The target is an HTH luxR-type domain-containing protein from Chloroflexales.

Target sequence: MPTINRPLLTPREHDVMRLVLCGHNDGQIAAQLYLGLHTVTTYIQLAGHKLDAANRTVAALKYDLHYGPPLTACTPCATPLSPREQKVIEMVASGASDRVIAAHLHLSLSTVRQHLLSLRQKLGAPNRIAAAVEYYRQVRLLSYMKMTGGTSRH

Starting minibinder: PDDDDNNFGPPSPEQVLRNLEEIRIQVMKLVLQQLVQAMVAAGMSPKAVKKSAKLFYRIMRKKLRRQQREDQRDLEEALRRQRRSQ

Co-folded model of the target and the binder:
């Protein structure tokens, strides 16, 4: 039976990561927590290291996977993402820049940015970190619903 | 735009794929944990829970491997196109 090992974050690392999930930049976090900008950057780096995350977006996503709300607090999104939108947001969540996404999917930079705007609207997300987090909450919810429905086979 | 997370060294396409694979594994583990909790709450015996969890794990791992193969093929095609454009 698989187990999940939570990284042990300090209270300050939690404070910082919660504000990262809300889409705050380092300056806004520093202002809200009464910290210096360098101190905020250091806490994000420490939390990211504990989360085994290469960048801010991956750190935010992994933080949400470990510490986010339970799946029972989630509702299905009414508007599904297109297959292209799904690939774009998966690559965003994995830390890809728009240029890396464009090259990987053989799309123009402009087209990648249009997909990002569309998927953010569908997910109701104000920024790309929130969109990545919401997307994987939806993936978890749909996988759970499929598995509970699929176990009723005759 | 929010695409300059790194100064001069964004993650390689290979690193992006490794991150994607890791995220999918973490998602799978969380879904499985939540399924186990639901089965226990529904009153299933420990033996029945363990058997069902192994089945769900096998199903989810098979889907994950299919996605990984598809992503690897996409990367190889993208690299081939990049070499042709040089």
């Amino acid at each position: 039976m698989p187990t999940i090992n939570r990284p042990l974050l300090t209270p300050r690392e939690h404070d910082v990561m919660r504000l990262v999930l809300c889409g705050h930049n380092d300056g806004q976090i520093a202002a809200q927590l009464y910290l210096g900008l360098h101190t905020v950057t250091t806490y994000i780096q420490l939390a990211g290291h504990k989360l085994d995350a290469a960048n801010r977006t991956v750190a935010a996503l992994k933080y949400d996977l470990h510490y986010g709300p339970p799946l029972t607090a989630c509702t299905p999104c009414a508007t599904p993402l297109s297959p292209r939108e799904q690939k774009v947001i998966e690559m965003v969540a994995s830390g890809a820049s728009d240029r890396v996404i464009a090259a990987h999917l053989h799309l123009s930079l402009s087209t990648v940015r249009q997909h990002l705007l569309s998927l953010r609207q569908k997910l109701g997300a104000p920024n790309r970190i929130a969109a990545a987090v919401e997307y994987y909450r939806q993936v978890r919810l749909l996988s759970y619903m499929k598995m509970t429905g699929g176990t009723s086979r005759h | 735009p929010d695409d300059d997370d790194n100064n001069f060294g964004p993650p390689s396409p290979e690193q992006v794929l490794r991150n994607l694979e890791e995220i999918r594994i973490q998602v799978m583990k969380l879904v499985l944990q939540q399924l186990v909790q639901a089965m226990v709450a529904a009153g299933m015996s420990p033996k029945a829970v363990k058997k069902s969890a192994k089945l769900f794990y096998r199903i989810m791992r098979k889907k994950l491997r299919r996605q990984q193969r598809e992503d690897q093929r996409d990367l190889e095609e993208a690299l081939r196109r990049q070499r042709r454009s040089q």

All structures and binding changes described here were computed by structure prediction, and none was measured.

With K29R+I59V, predicted binding held steady. On the binder's first helix, Lys29 had rested against the target's Ile4, which arginine only grazed. On the second helix, shortening Ile59 to valine gave up a contact with the target's Met147. Neither contact seemed to matter much, and the starting design was retained.

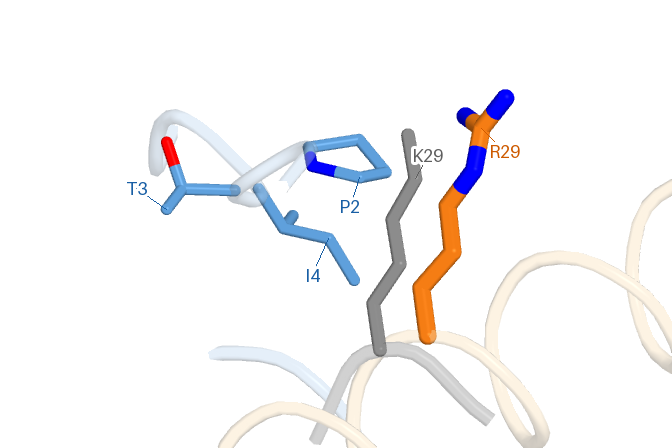
K29R near the target's Pro2, Thr3 and Ile4, with the old side chain gray, the new one orange and target residues blue. Throughout, dashed lines are the polar contacts of just the one model drawn; a bond that most other predictions lack is treated as absent in the text.

After Q33E+D74A, the predicted affinity was higher, and this became the best design so far. Glu33 let go of the target's Ile4. On the second helix, Ala74 gave up the aspartate's salt bridge to the target's Lys87 and lay against His104, which the binder's Leu17 now also reached. A small, uncharged side chain may suit that ring, although the two substitutions were not separated.

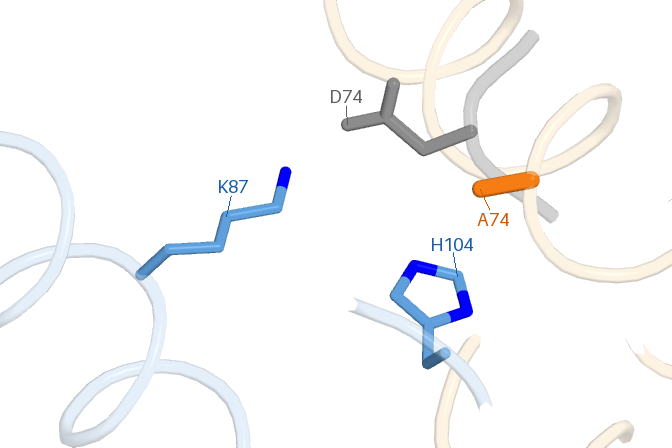
D74A with the target's Lys87 and His104.

R24T+A74L weakened binding in the model and was dropped. Arg24, on the first helix, had formed a salt bridge with the target's Glu90, whereas threonine made no lasting contact. Leu74 still met the target's His104, but the binder's Leu17 no longer did. The lost charge pair was a plausible cause, with crowding by leucine another.

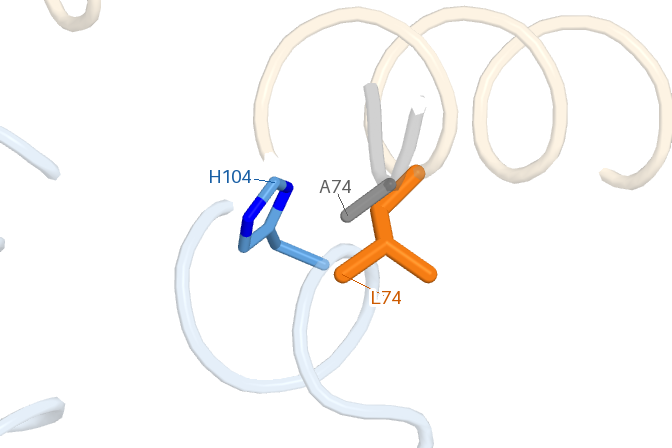
A74L beside the target's His104.

The predicted consequence of E22Q+R81Y was weaker binding, so it was set aside. Gln22 removed a like-charge approach to the target's Asp52, but reduced a salt bridge with Lys62 to a hydrogen bond. Near the end of the second helix, Tyr81 lost the arginine's hydrogen bonds to the target's His106 and Ala103 backbone. Either change could have been responsible.

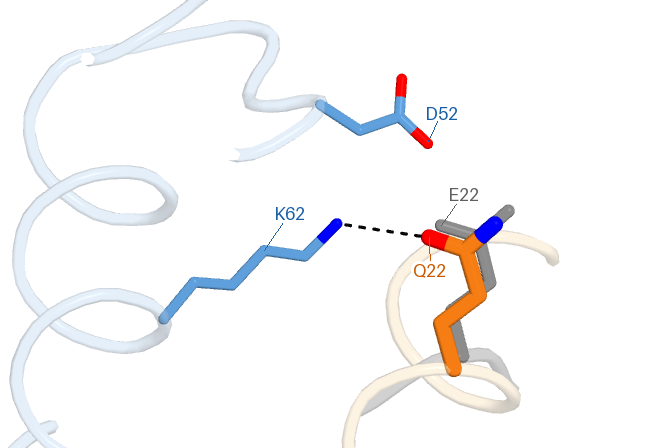
E22Q with the target's Asp52 and Lys62.

With F8L+I23Y, predicted binding fell sharply, and the binder could no longer be placed reliably. Phe8, in the N-terminal loop, had touched the target's Gln45, Ala54, Asn55 and Arg56. Ile23, on the first helix, had nestled against the target's Leu61 and Tyr136. Tyrosine may have fitted that hydrophobic site poorly, though the loop change could also have contributed. Neither was kept.

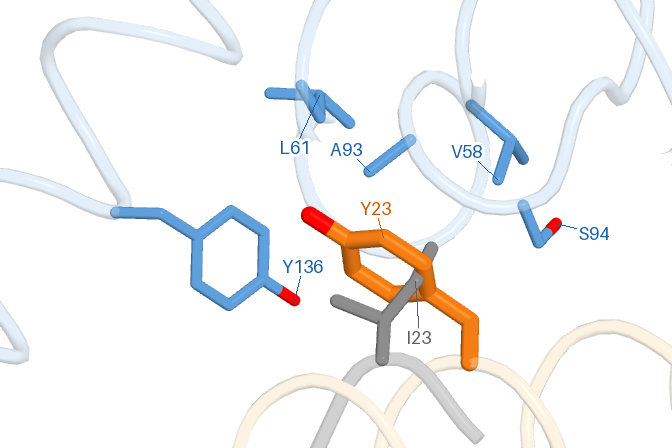
I23Y among the target's Val58, Leu61, Ala93, Ser94 and Tyr136.

After I23A+V31H, the modelled affinity was far lower, again without a trustworthy pose, and the mutant was discarded. Alanine removed most of the side chain that had met the target's Leu61 and Tyr136, while histidine put a polar ring where Val31 had fitted against Arg140 and Ser143. Two failures involving position 23 suggested a need for a medium-sized aliphatic residue, although neither isolated it.

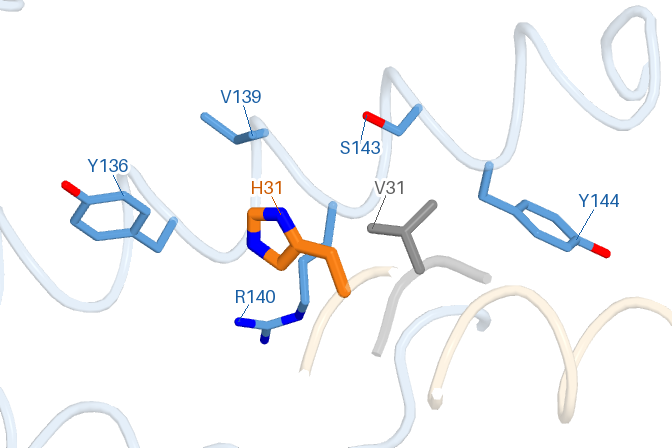
V31H among the target's Tyr136, Val139, Arg140, Ser143 and Tyr144.

P11L+Q34A improved predicted binding, and both substitutions were carried forward. In the loop before the first helix, Leu11 kept the proline's contact with the target's Gly95 and extended to Ala54. Ala34 lay against the target's Tyr144, where glutamine had touched Leu71. Longer nonpolar reach from the loop and a compact residue beside the aromatic ring could both have helped.

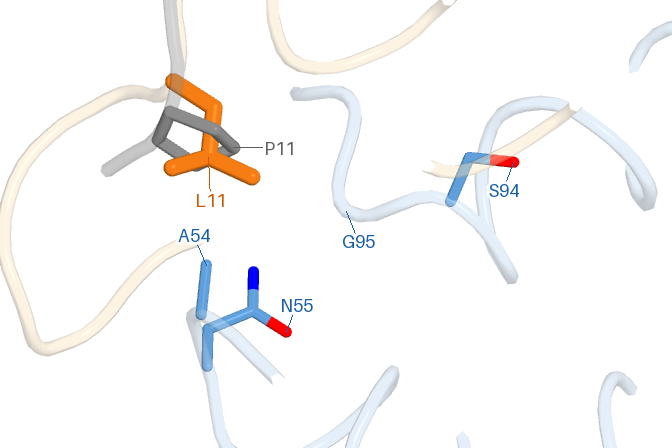
P11L with the target's Ala54, Asn55, Ser94 and Gly95.

The computed consequence of P13L+L20F was much weaker binding, and the mutant was rejected. At the start of the first helix, Leu13 touched the target's His104 instead of Val100. Phe20 stayed against the target's Glu90 but lacked the backbone hydrogen bond to Ser94. The binder's Leu17 and Val27 also lost contacts, as though a rigid ring at position 20 had displaced the helix, though Leu13 may have shared the blame.

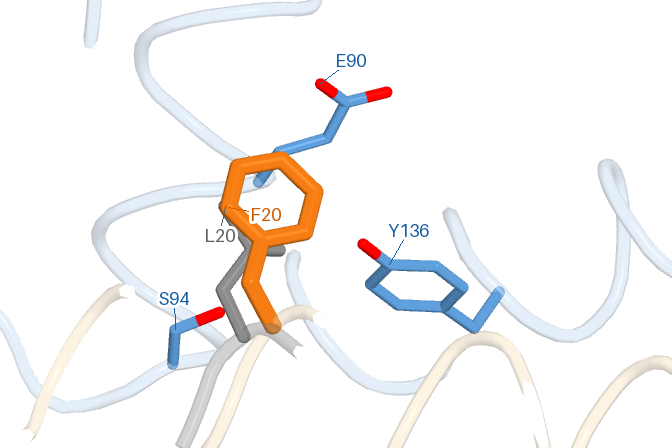
L20F with the target's Glu90, Ser94 and Tyr136.

With P1S+R81A, binding was predicted to stay about the same, leaving the best design so far unchanged. The N-terminal serine only brushed the target's Arg113, and Ala81 gave up the contact with His106. Arg81 therefore looked dispensable in this setting.

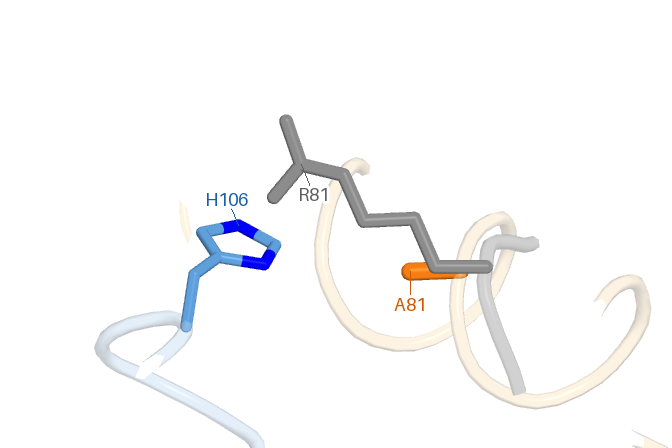
R81A beside the target's His106.

After R24A+R81A, the expected affinity was lower, and the pair was dropped. Since R81A had just been tolerated, this pointed to position 24. Alanine, like threonine, could not pair with the target's Glu90, and that salt bridge apparently outweighed any repulsion between Arg24 and the target's Lys87.

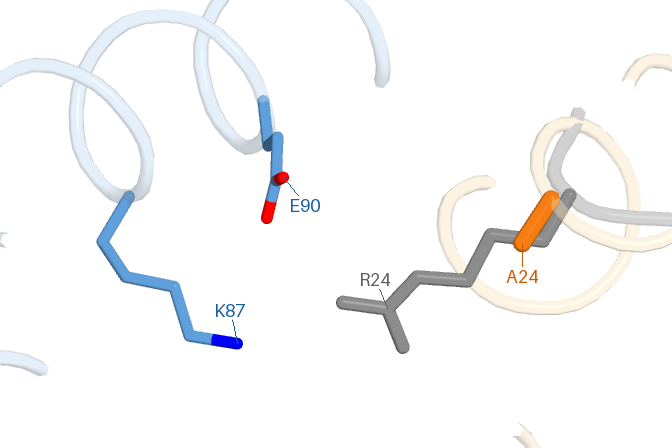
R24A with the target's Lys87 and Glu90.

E33N+D71L greatly weakened predicted binding and was not kept. Glu33 had only skimmed the target's Pro2 and Ile4, so asparagine had little to lose there. On the second helix, Leu71 abandoned the aspartate's salt bridge to the target's Lys87 and found no other partner. Position 71 may need a polar group, but that loss alone hardly explained so large a drop.

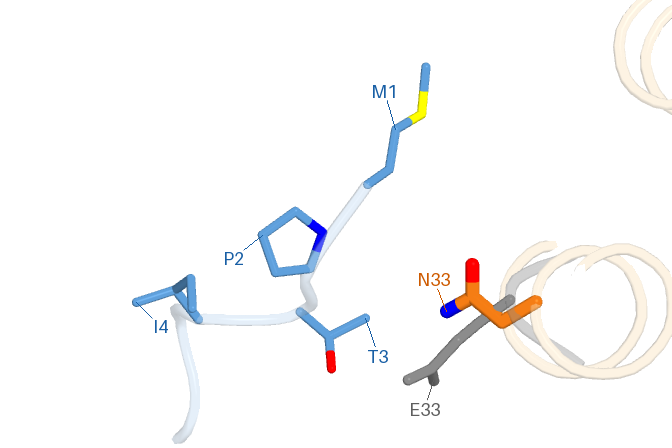
E33N near the target's Met1, Pro2, Thr3 and Ile4.

The modelled consequence of P13H+L35A was stronger binding, making this the best design so far. His13 kept the contact with the target's Val100 and added packing and a hydrogen bond to His104, which the binder's Asp71 now also hydrogen-bonded. Ala35 left the target's Tyr144 but stayed on Met147, joined by the binder's Leu32. Better polar pairing around His104, a closer fit at Met147, or both could account for the gain.

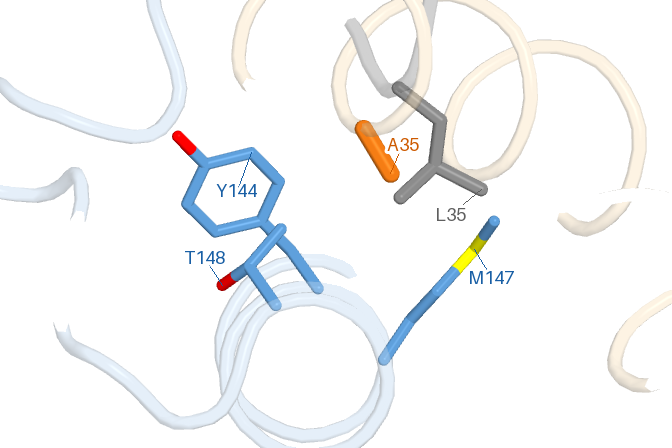
L35A with the target's Tyr144, Met147 and Thr148.

With K29N+M60L, predicted binding was essentially unchanged, and neither substitution was adopted. Position 29 had no persistent partner as lysine or asparagine. Leu60, on the second helix, reached the target's Met147, as did the binder's Val31, but further packing on that methionine brought no evident benefit.

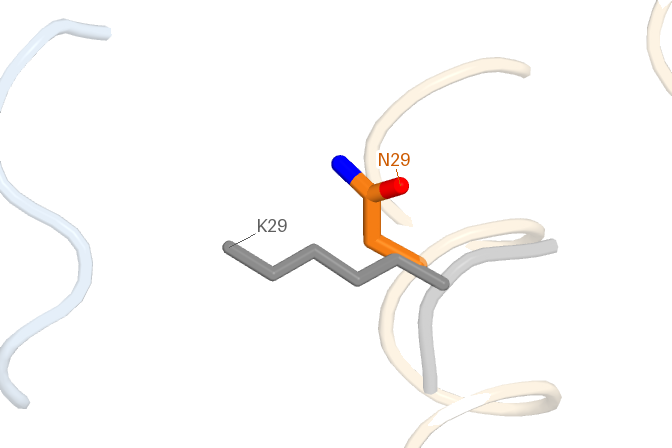
K29N, with no target residue close enough to be drawn.

After V16Y+A35K, the computed affinity was far lower, and the mutant was discarded. Val16 had sat against the target's Ala96, whereas tyrosine stretched to Met91 and hydrogen-bonded to His104. Lys35 touched the target's Tyr144 and Met147 and hydrogen-bonded to the latter's backbone. Meanwhile the binder's His13 lost Val100, Leu17 lost His104 and Leu32 lost Met147, suggesting that the larger side chains made their contacts at their neighbors' expense.

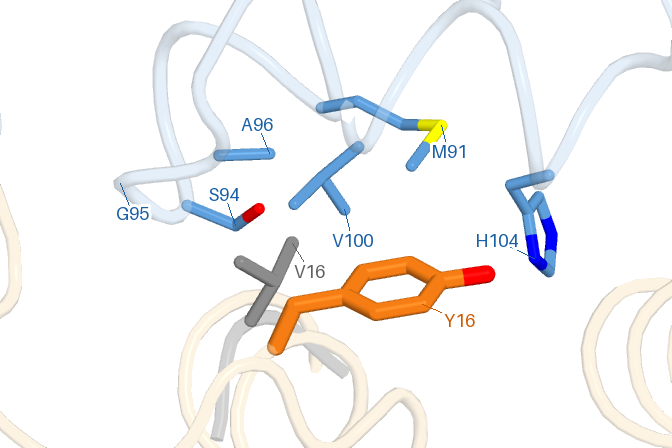
V16Y among the target's Met91, Ser94, Gly95, Ala96, Val100 and His104.

L11K+A74S weakened predicted binding and was dropped. Lys11 lost the leucine's contacts with the target's Ala54 and Gly95 and only glanced off Val100. Ser74 remained against the target's His104, although the binder's Arg81 lost its hydrogen bond to the Ala103 backbone. Putting a charge in place of the loop's nonpolar contact seemed the likelier cause.

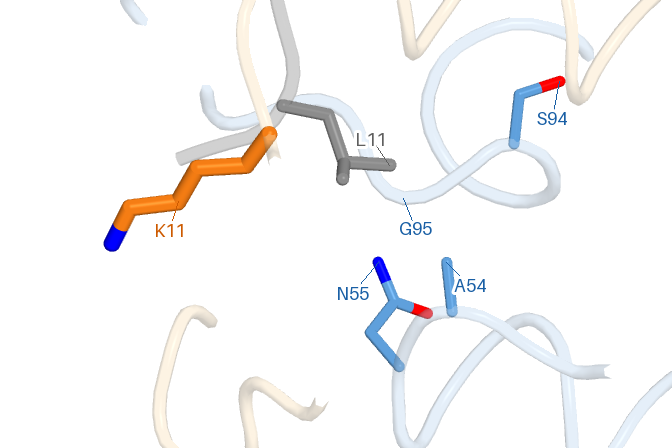
L11K with the target's Ala54, Asn55, Ser94 and Gly95.

The predicted consequence of F56A+Q67K, both on the second helix, was preserved binding, and the best design so far stood. Ala56 still touched the target's Met147, which gained the binder's Met60 as a neighbor and lost Leu32. Lys67 formed a new salt bridge with the target's Glu90. Either both changes mattered little or they offset each other.

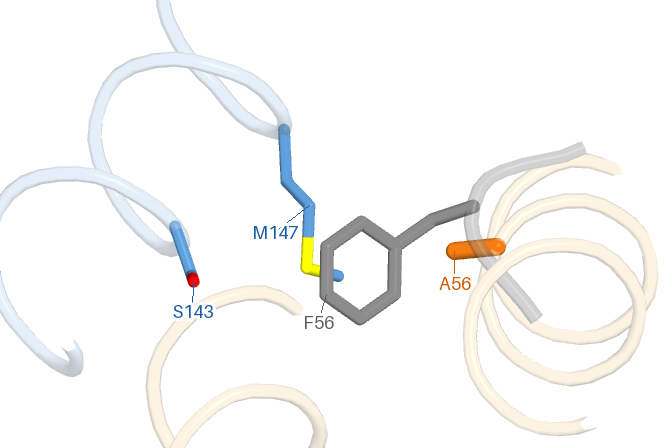
F56A with the target's Ser143 and Met147.

L20M+A78V had little effect on modelled binding and was not taken up. Met20 kept the contact with the target's Glu90 and also reached Met91 and Ser94, while Val78 met Ala103 as alanine had. A flexible chain at position 20 was apparently accommodated, consistent with ring shape having been a problem for phenylalanine.

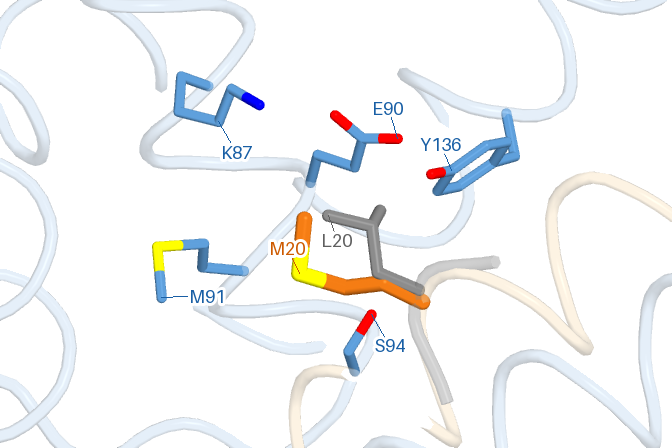
L20M among the target's Lys87, Glu90, Met91, Ser94 and Tyr136.

The best design overall was the mutant that introduced P13H+L35A, carrying P11L+P13H+Q33E+Q34A+L35A+D74A relative to the start. It was predicted to bind far better than the starting design, with a confidently modelled interface.

Final sequence: PDDDDNNFGPLSHEQVLRNLEEIRIQVMKLVLEAAVQAMVAAGMSPKAVKKSAKLFYRIMRKKLRRQQREDQRALEEALRRQRRSQ

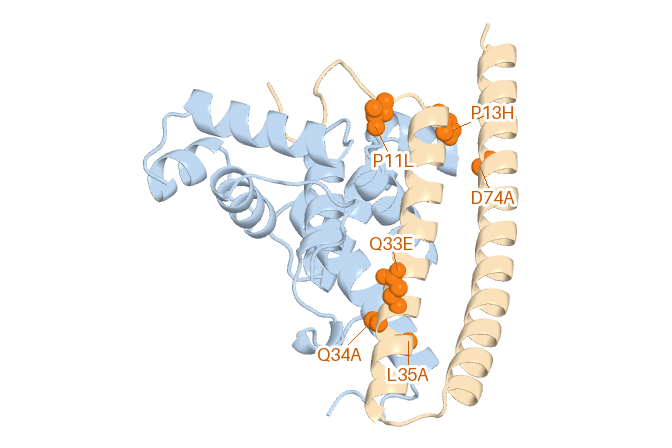
The final complex, with the target pale blue, the binder pale orange and side chains that differ from the start as orange spheres.

The predictions favored a binder whose first helix carried most of the interface, though paired substitutions left most individual preferences inferred. At its center, they favored aliphatic side chains: Ile23 against the target's Leu61 and Tyr136, Val31 against Arg140, Ser143 and Tyr144, and leucine or methionine at position 20 beside Glu90. Arg24, paired with the target's Glu90, was the best-supported charge.

At one end, the predictions favored Leu11 on the target's Ala54 and Gly95, a compact Val16 on Ala96, and His13, Leu17, Asp71 and Ala74 gathered around His104. At the other, alanines at binder positions 34 and 35 suited the target's Tyr144 and Met147. Binder positions 1, 29, 56, 59, 60, 67, 78 and 81 tolerated at least one substitution.

The changes to avoid, by these predictions, were aromatic rings at binder positions 16, 20, 23 and 31, truncation of Ile23 or Arg24, lysine at 11 or 35, and leucine in place of Asp71. Added contacts did not by themselves improve predicted binding, and the target seemed to prefer side chains that fitted without dislodging their neighbors.